A binder to this nuclear transport factor 2 family protein from Enterobacteriaceae faces a site of mixed chemistry. Aromatic and aliphatic side chains lie beside polar and charged ones, so the binder must bury greasy surface without leaving polar groups unpaired. The binder here is a nanobody, with residues numbered sequentially along each chain rather than by an antibody scheme. All structures and outcomes below are computed predictions, and none has been tested in the laboratory.

Target sequence: MNTVSANLVIVRNEWYNAFYYADTEQLAYLQTEWFLSTNGQKFLTKEIQLKRILENKENIVKLKRSESDLQIREFKNIACVTGRAAIHDGDNITQTNFIENWIKINGKWKIQFISFESE

Starting nanobody: QVQLVESGGGLVQAGGSLRLSCGASGTDFSKYKMGWYRQASGKQRELVASITSKGSTDYADSVKGRFTISRDNAKNTVYLQMNSLKPEDTAVYYCKALLITPVFVYDYWGQGTQVTVSS

The predicted pose of the binder on its target:
Amino acid sequence: MNTVSANLVIVRNEWYNAFYYADTEQLAYLQTEWFLSTNGQKFLTKEIQLKRILENKENIVKLKRSESDLQIREFKNIACVTGRAAIHDGDNITQTNFIENWIKINGKWKIQFISFESE
Amino acid sequence: QVQLVESGGGLVQAGGSLRLSCGASGTDFSKYKMGWYRQASGKQRELVASITSKGSTDYADSVKGRFTISRDNAKNTVYLQMNSLKPEDTAVYYCKALLITPVFVYDYWGQGTQVTVSS
């Protein structure tokens, strides 16, 4: 039986909370060293992502996220999570499709990749 | 290559008006939150005005009622109309484009345009 902190759903929630609080230490802990993200046009490495989060803290902490159509495909040490998200910035709502790839290292889930596509 | 280029700065007497423009190229900025920031000599850079992709605006208290931000997505351009200028509005004005999806922060800055308001 996995501990609560090792459960993928719990770790996913911690990772998103860390983003919306601009907690880059917690983000770095929950991401692999090779973490990569993309919007289909460009890739951001872990270092660049964390720097931009700190530089934009005032905008990020105002955002709210909801998700729907969540599908989790979990294997022993790899998981893929797909779904739709709505990001609220005041009255502005951005819809996006996402794919997350998680890997278990030494019994702990870490995210290694995320991609987005906006409608 | 992606660029933001500001124009329309200059010297103006107190009580006068200027219109700043920020031309964007290299990608479609219609999904981006656009903003104007300013930095007076010896001070921290501060937000002046922002406009979401759907047109919702926000203003610093010091410029409310005097400045108006607008955008023309077809021309990939954002504007700042500055009326009733005061000497304290003297600063370098920067255009910023921001797109945030969790945990992807994508930002661009212009090089700035000087606005000088004489008494």

At the start, the nanobody's CDR3 loop supplies most of the interface. Its Ile100, Pro102, Val103 and Val105 gather around the target's Phe19, its Phe104 lies against the target's Ser37 to Asn39, Leu44 and Phe116, and its Asp107 pairs with the target's Arg52. Every substitution is made in the nanobody, on the best design so far.

The first design changes Leu99 to Arg in CDR3, and predicted affinity is higher. Leucine only grazes the target's Asn39, whereas arginine forms a salt bridge with the target's Glu119. A long cationic side chain seems better suited to this polar edge. Arg99 is carried forward.

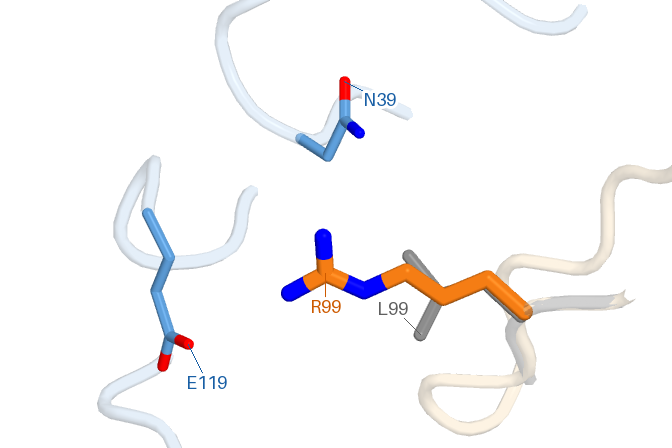
Leu99 to Arg near the target's Asn39 and Glu119, with the old side chain gray, the new one orange and target residues blue. Only one of the repeated predictions is pictured each time, with dashes for its possible hydrogen bonds; the description keeps to bonds found in a majority of the models.

The next design combines Ser53 to Ala and Lys54 to Arg in CDR2 with Thr101 to Pro and Val105 to Ile in CDR3. Predicted affinity is lower. Alanine cannot keep serine's hydrogen bond to the target's Asn92, although Arg54 still rests on that residue. Pro101 loses contact with the target's Thr96, and Ile105 with its Asn56. Any of these losses could contribute.

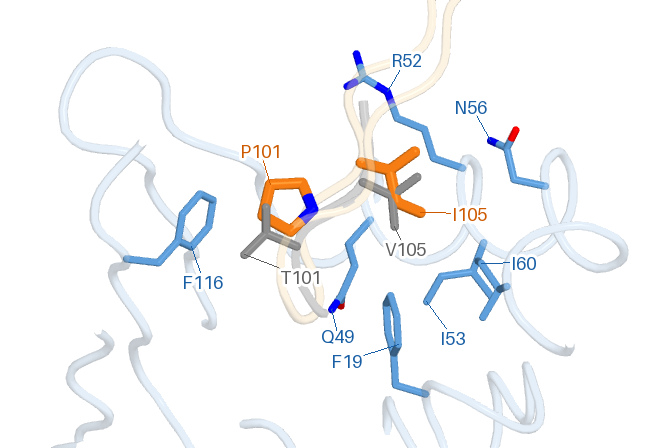
Val105 to Ile and Thr101 to Pro, with the target's Phe19, Arg52, Asn56 and Phe116.

Changing Phe104 to Met and Tyr106 to Glu, both in CDR3, gives lower predicted affinity. Methionine shifts away from the target's Ser37 and Phe116 toward its Phe43. Glutamate gives up tyrosine's hydrogen bond to the target's Asn39 and its packing against Lys42 and Arg52. Two neighboring aromatic rings go at once, so their effects cannot be separated.

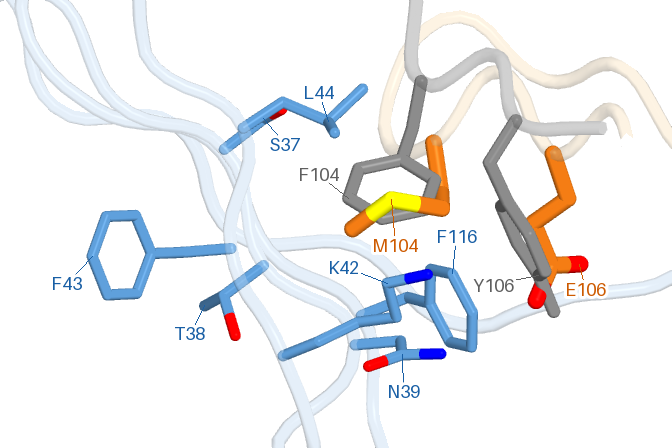
Phe104 to Met and Tyr106 to Glu, with the target's Asn39, Lys42, Leu44 and Phe116.

When Pro102 to Ser accompanies Tyr106 to Glu, predicted affinity is higher. Serine exchanges proline's contacts with the target's Phe19, Tyr20 and Ile87 for one with Phe116, and Glu106 again makes little contact. Nearby, the binder's Val103 reaches the target's Phe116, and the backbone of its Val105 hydrogen-bonds to the target's Arg52. Removing proline may let the loop settle differently, though neither substitution is tested alone. Both are kept.

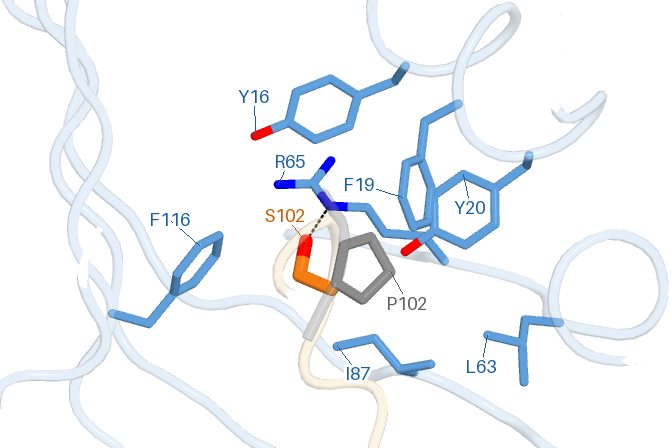
Pro102 to Ser among the target's Phe19, Tyr20, Ile87 and Phe116.

With Ser53 to Leu, Thr101 to Val, Val105 to Tyr and Asp107 to Gln, predicted affinity is much lower. Leu53 remains peripheral, and Val101 loses the target's Phe116. Tyrosine pushes a large ring among the target's Phe19, Ile53, Asn56 and Ile60, and the backbone hydrogen bond from position 105 to the target's Arg52 disappears. Neutral Gln107 also forfeits the salt bridge to that arginine. Crowding and the lost charge pair are both plausible causes.

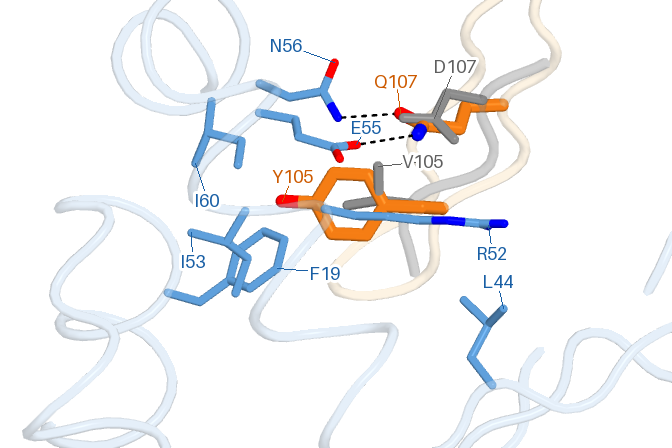
Val105 to Tyr and Asp107 to Gln, with the target's Phe19, Arg52, Glu55 and Asn56.

Phe104 to Ile, made alone, leaves predicted affinity lower. Isoleucine keeps the target's Ser37 to Asn39 and Phe116 but no longer reaches Lys42 or Leu44, and the binder's Tyr108 loses its hydrogen bond to that lysine. A short, branched side chain apparently covers this broad patch less well than a ring.

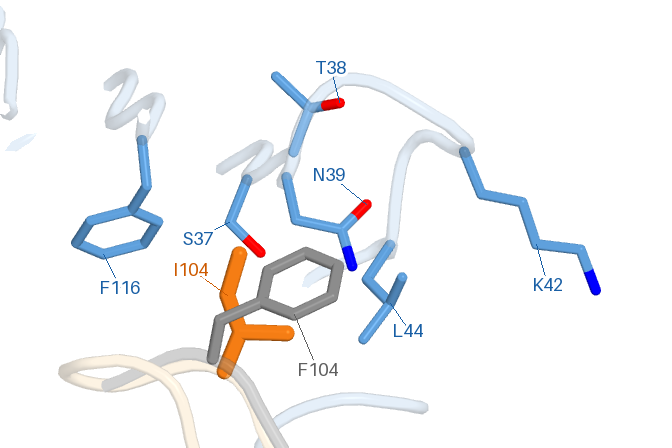
Phe104 to Ile, with the target's Ser37, Lys42, Leu44 and Phe116.

Predicted affinity is essentially unchanged by Asp28 to Asn in CDR1. Neither side chain makes a lasting contact with the target, so removing the charge has little to act on. Asp28 stays.

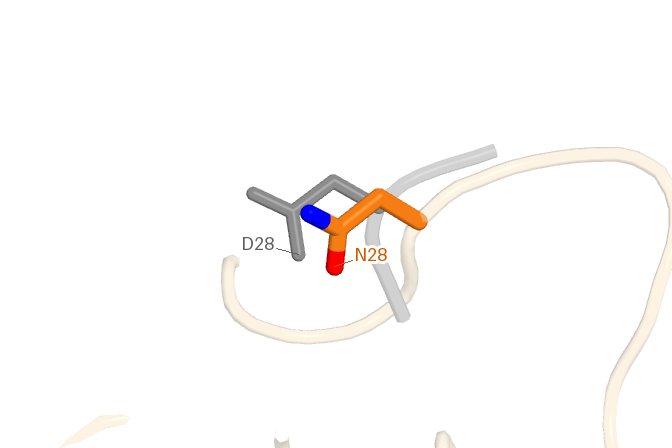
Asp28 to Asn, with no target residue near enough to draw.

Another design brings together Lys31 to Arg in CDR1, Lys54 to Phe, Val103 to Thr and Phe104 to His. Predicted affinity stays about level. Arg31 gains a salt bridge to the target's Glu119, and Phe54 adds contact with its Thr94. Thr103, shaped like valine, remains against the target's Trp15 and Phe19, while His104 covers most of phenylalanine's patch and hydrogen-bonds to the target's Ser37. Similar shapes may be tolerated, or gains may mask losses. None is retained.

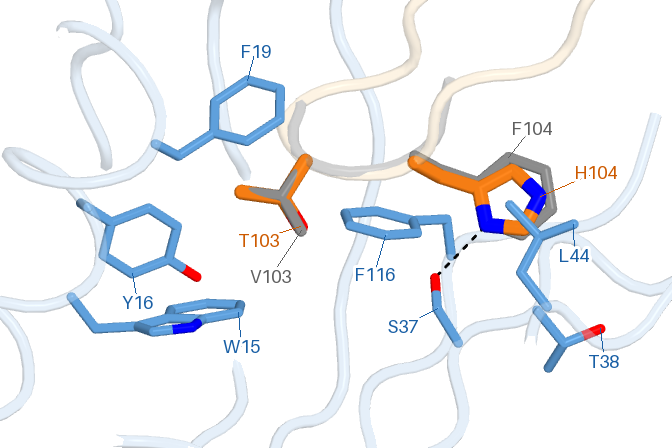
Phe104 to His and Val103 to Thr, with the target's Trp15, Phe19, Ser37 and Leu44.

The combination of Ser102 to Leu, Phe104 to Met, Glu106 to Leu and Asp107 to Asn makes no appreciable difference to predicted affinity. Leu102 reaches the target's Tyr16 and Phe98, and Met104 keeps most of the ring's contacts. Leu106 makes only glancing contact, and Asn107 reduces the salt bridge with the target's Arg52 to a hydrogen bond. Better packing may offset weaker electrostatics, and the design is set aside.

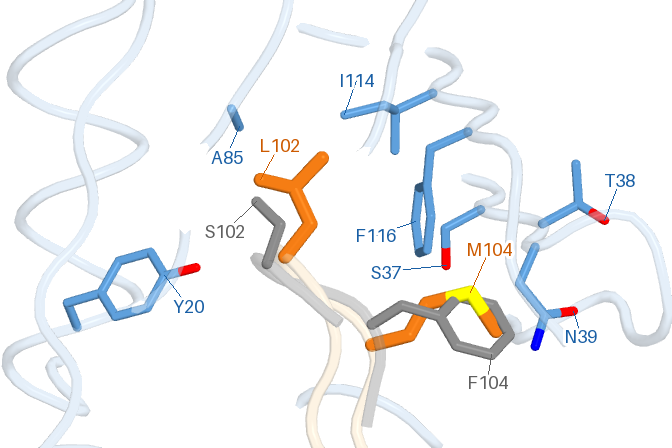
Phe104 to Met and Ser102 to Leu, with the target's Tyr20, Asn39 and Phe116.

Leu98 to Gly in CDR3, together with Phe104 to Leu, gives much lower predicted affinity. Leu104 retains the old contacts except the target's Lys42. Glycine, however, abandons the packing against the target's Asn56 and Asn59 and makes the backbone more flexible. It is the likelier cause, although the pair cannot prove this.

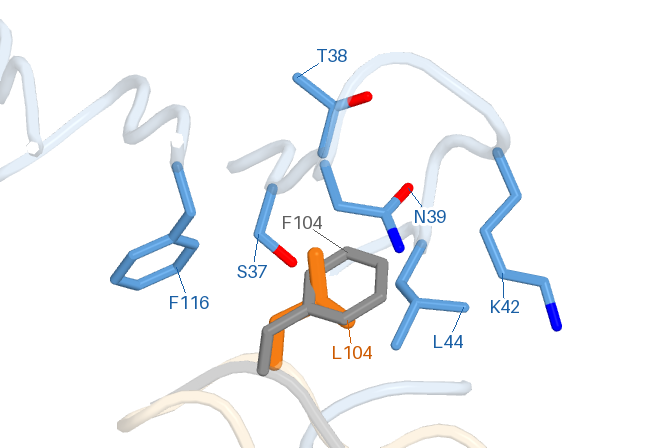
Phe104 to Leu, with the target's Asn39, Lys42, Leu44 and Phe116.

After Thr101 to Asn, predicted affinity is about the same. Asparagine stays against the target's Phe116 and trades packing on Thr96 for a hydrogen bond to Ser118. The exchange appears even, and threonine remains.

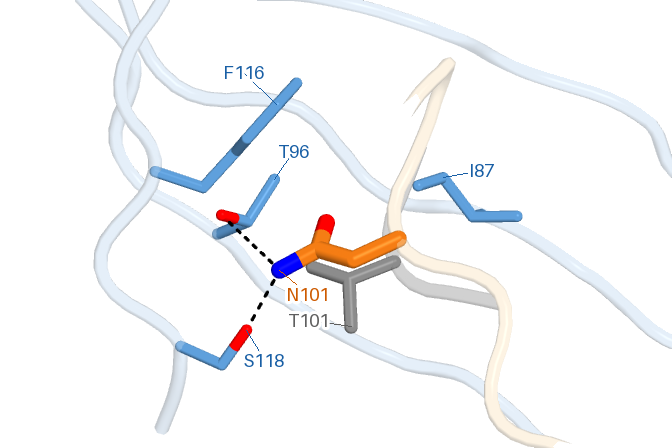
Thr101 to Asn, with the target's Thr96, Phe116 and Ser118.

For Ile100 to Gln with Phe104 to Pro, predicted affinity is much lower. Glutamine leaves the target's hydrophobic Phe19 and Leu63 to hydrogen-bond with its Asp89. Proline touches only the target's Ser37 and Phe116, and the backbone bond between the binder's Val105 and the target's Arg52 is lost. Both substitutions remove nonpolar packing, and proline may also distort the loop.

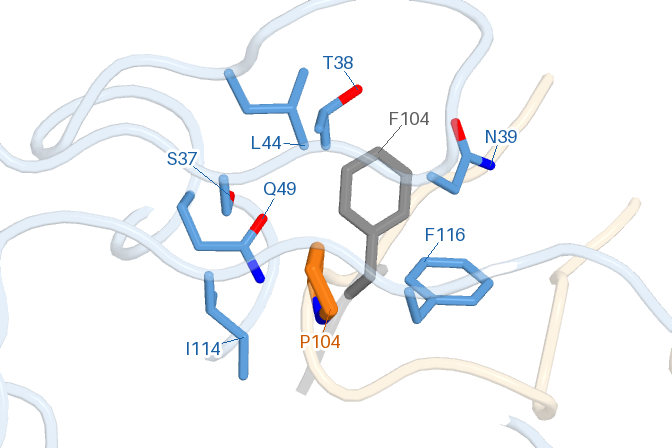
Phe104 to Pro, with the target's Ser37, Asn39, Leu44 and Phe116.

Ser102 to Leu on its own leaves predicted affinity roughly where it was. Serine touches just the target's Phe116, while leucine also meets Tyr16, Arg65, Ile87, Phe98 and Ile114, and its backbone hydrogen-bonds to the target's Tyr20. The contacts do not explain why this brings no gain, a reminder that more contact need not mean higher predicted affinity. Serine is kept.

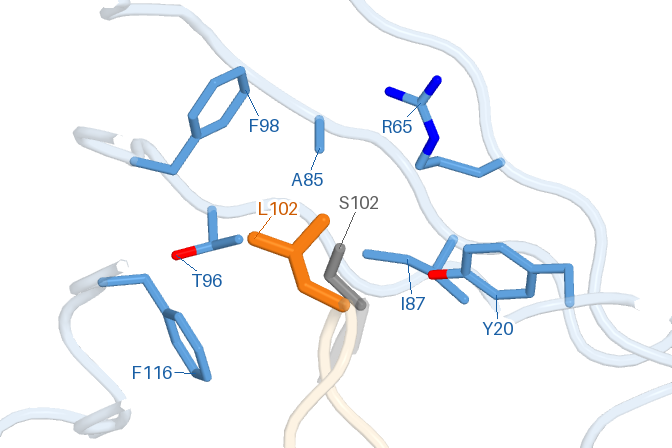
Ser102 to Leu among the target's Tyr20, Ile87, Phe98 and Phe116.

Pairing Ile100 to Gln with Tyr108 to Glu results in lower predicted affinity. Glutamine keeps the target's Leu63 but again loses Phe19. Glu108 drops tyrosine's hydrogen bond to the target's Lys42, which pairs with the binder's Glu106 instead. Both designs with Gln100 fare poorly, suggesting a need for a nonpolar residue there, though neither isolates it.

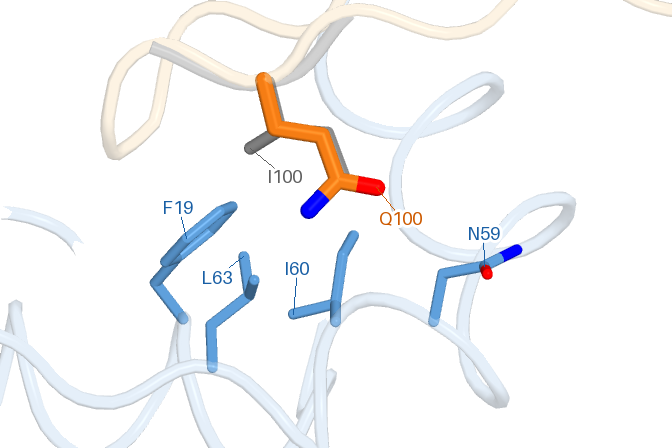
Ile100 to Gln, with the target's Phe19, Asn59, Ile60 and Leu63.

With Val103 to Trp, predicted affinity is much lower. Valine sits against the target's Trp15, Phe19, Ile114 and Phe116, whereas the indole extends as far as Leu27, Gln31 and Phe35. The binder's Thr101 and Ser102 both lose contacts. The ring is probably too large to fit without displacing its neighbors in the loop.

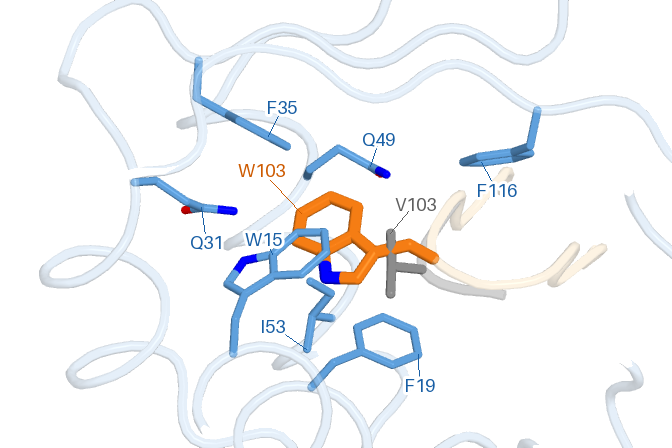
Val103 to Trp among the target's Trp15, Phe19, Gln31 and Phe35.

The next design makes Thr52 to Ser and Asp58 to Glu in CDR2, along with Ser102 to Leu and Phe104 to Met. Predicted affinity is higher. Position 52 stays out of contact, but the longer Glu58 forms a salt bridge with the target's Lys62 that aspartate was not making. Leu102 packs against the target's Tyr16, Phe98 and Phe116, and Met104 spans most of phenylalanine's patch. Leu102 has given no gain alone, nor has it with Met104 in a different combination, so the salt bridge is an attractive but unproven explanation. All four are carried forward.

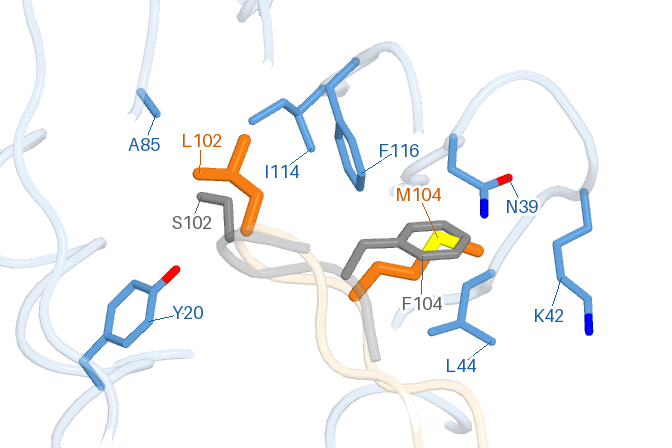
Phe104 to Met and Ser102 to Leu, with the target's Tyr20, Lys42, Leu44 and Phe116.

Predicted affinity is lower after Glu58 to Lys, Thr101 to Pro, Leu102 to Ala and Met104 to Ile. Lys58 places a positive charge beside the target's Lys62, turning attraction into likely repulsion. Ala102 loses the target's Tyr16 and Phe98, and Ile104 retains only Leu44 and Phe116. Pro101 gains a backbone hydrogen bond to the target's Thr96, which evidently does not compensate.

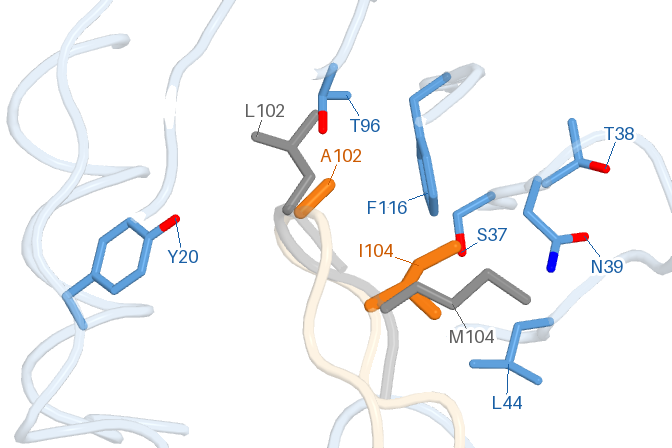
Met104 to Ile and Leu102 to Ala, with the target's Tyr20, Asn39, Leu44 and Phe116.

Lys54 to Met with Leu98 to Gly makes predicted affinity much lower. Methionine rests on the target's Asn92 just as lysine does, while glycine again leaves the target's Asn56 and Asn59 uncovered. Two large losses now share Gly98, strengthening the inference that the leucine matters.

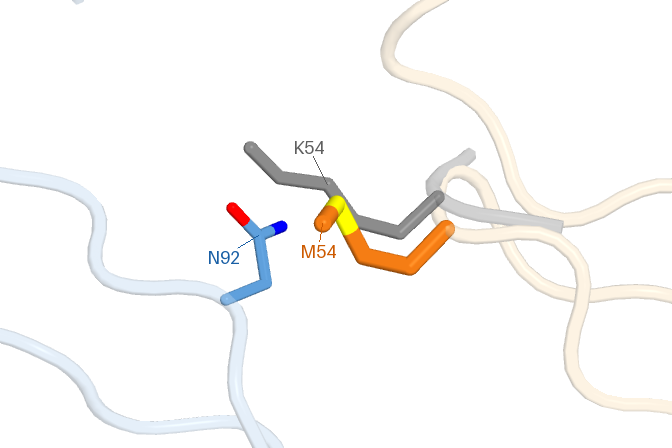
Lys54 to Met beside the target's Asn92.

Val105 to Phe, with nothing else changed, yields much lower predicted affinity. The ring adds contacts with the target's Ile53 and Ile60, but the backbone hydrogen bond moves from the target's Arg52 to its Lys42. The binder's Arg99, Asp107 and Tyr108 each lose a hydrogen bond. As with tyrosine here, a bulky ring seems to force the loop out of place.

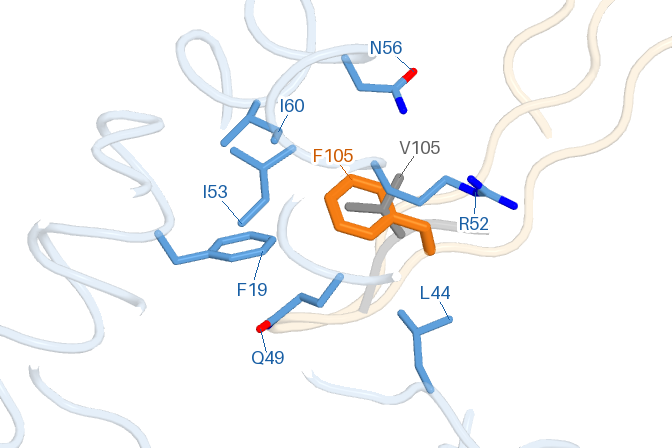
Val105 to Phe, with the target's Phe19, Arg52, Ile53 and Ile60.

The best design overall therefore carries Thr52 to Ser, Asp58 to Glu, Leu99 to Arg, Pro102 to Leu (by way of serine), Phe104 to Met and Tyr106 to Glu. Its predicted affinity is much higher than that of the starting nanobody, and its interface is modelled with confidence.

Final nanobody: QVQLVESGGGLVQAGGSLRLSCGASGTDFSKYKMGWYRQASGKQRELVASISSKGSTEYADSVKGRFTISRDNAKNTVYLQMNSLKPEDTAVYYCKALRITLVMVEDYWGQGTQVTVSS

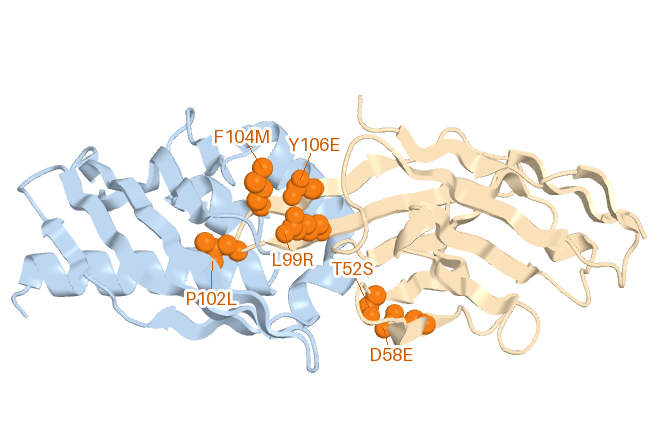
The final complex, with the target pale blue, the nanobody pale orange and side chains that differ from the start as orange spheres.

For this target, the predictions favor a CDR3 whose side chains are matched in size to the surface. Binder positions 103 and 105 suit compact residues such as valine against the target's Trp15, Phe19 and Arg52. Leu98 and Ile100 appear to supply needed packing around the target's Asn56, Asn59 and Phe19. Position 104 suits phenylalanine or methionine, long enough to span from the target's Asn39 to its Leu44 and Phe116, while position 102 accepts serine or leucine.

Around this core, the predictions favor complementary polar groups: binder Arg99 near the target's Ser118 and Glu119, binder Glu58 facing the target's Lys62, and binder Asp107 paired with the target's Arg52, with only the first tested alone. The clearest things to avoid are large aromatic rings at binder positions 103 and 105 and isoleucine at 104. Evidence from combined substitutions also argues against glycine at 98, glutamine at 100, proline at 104 and a positive charge at 58.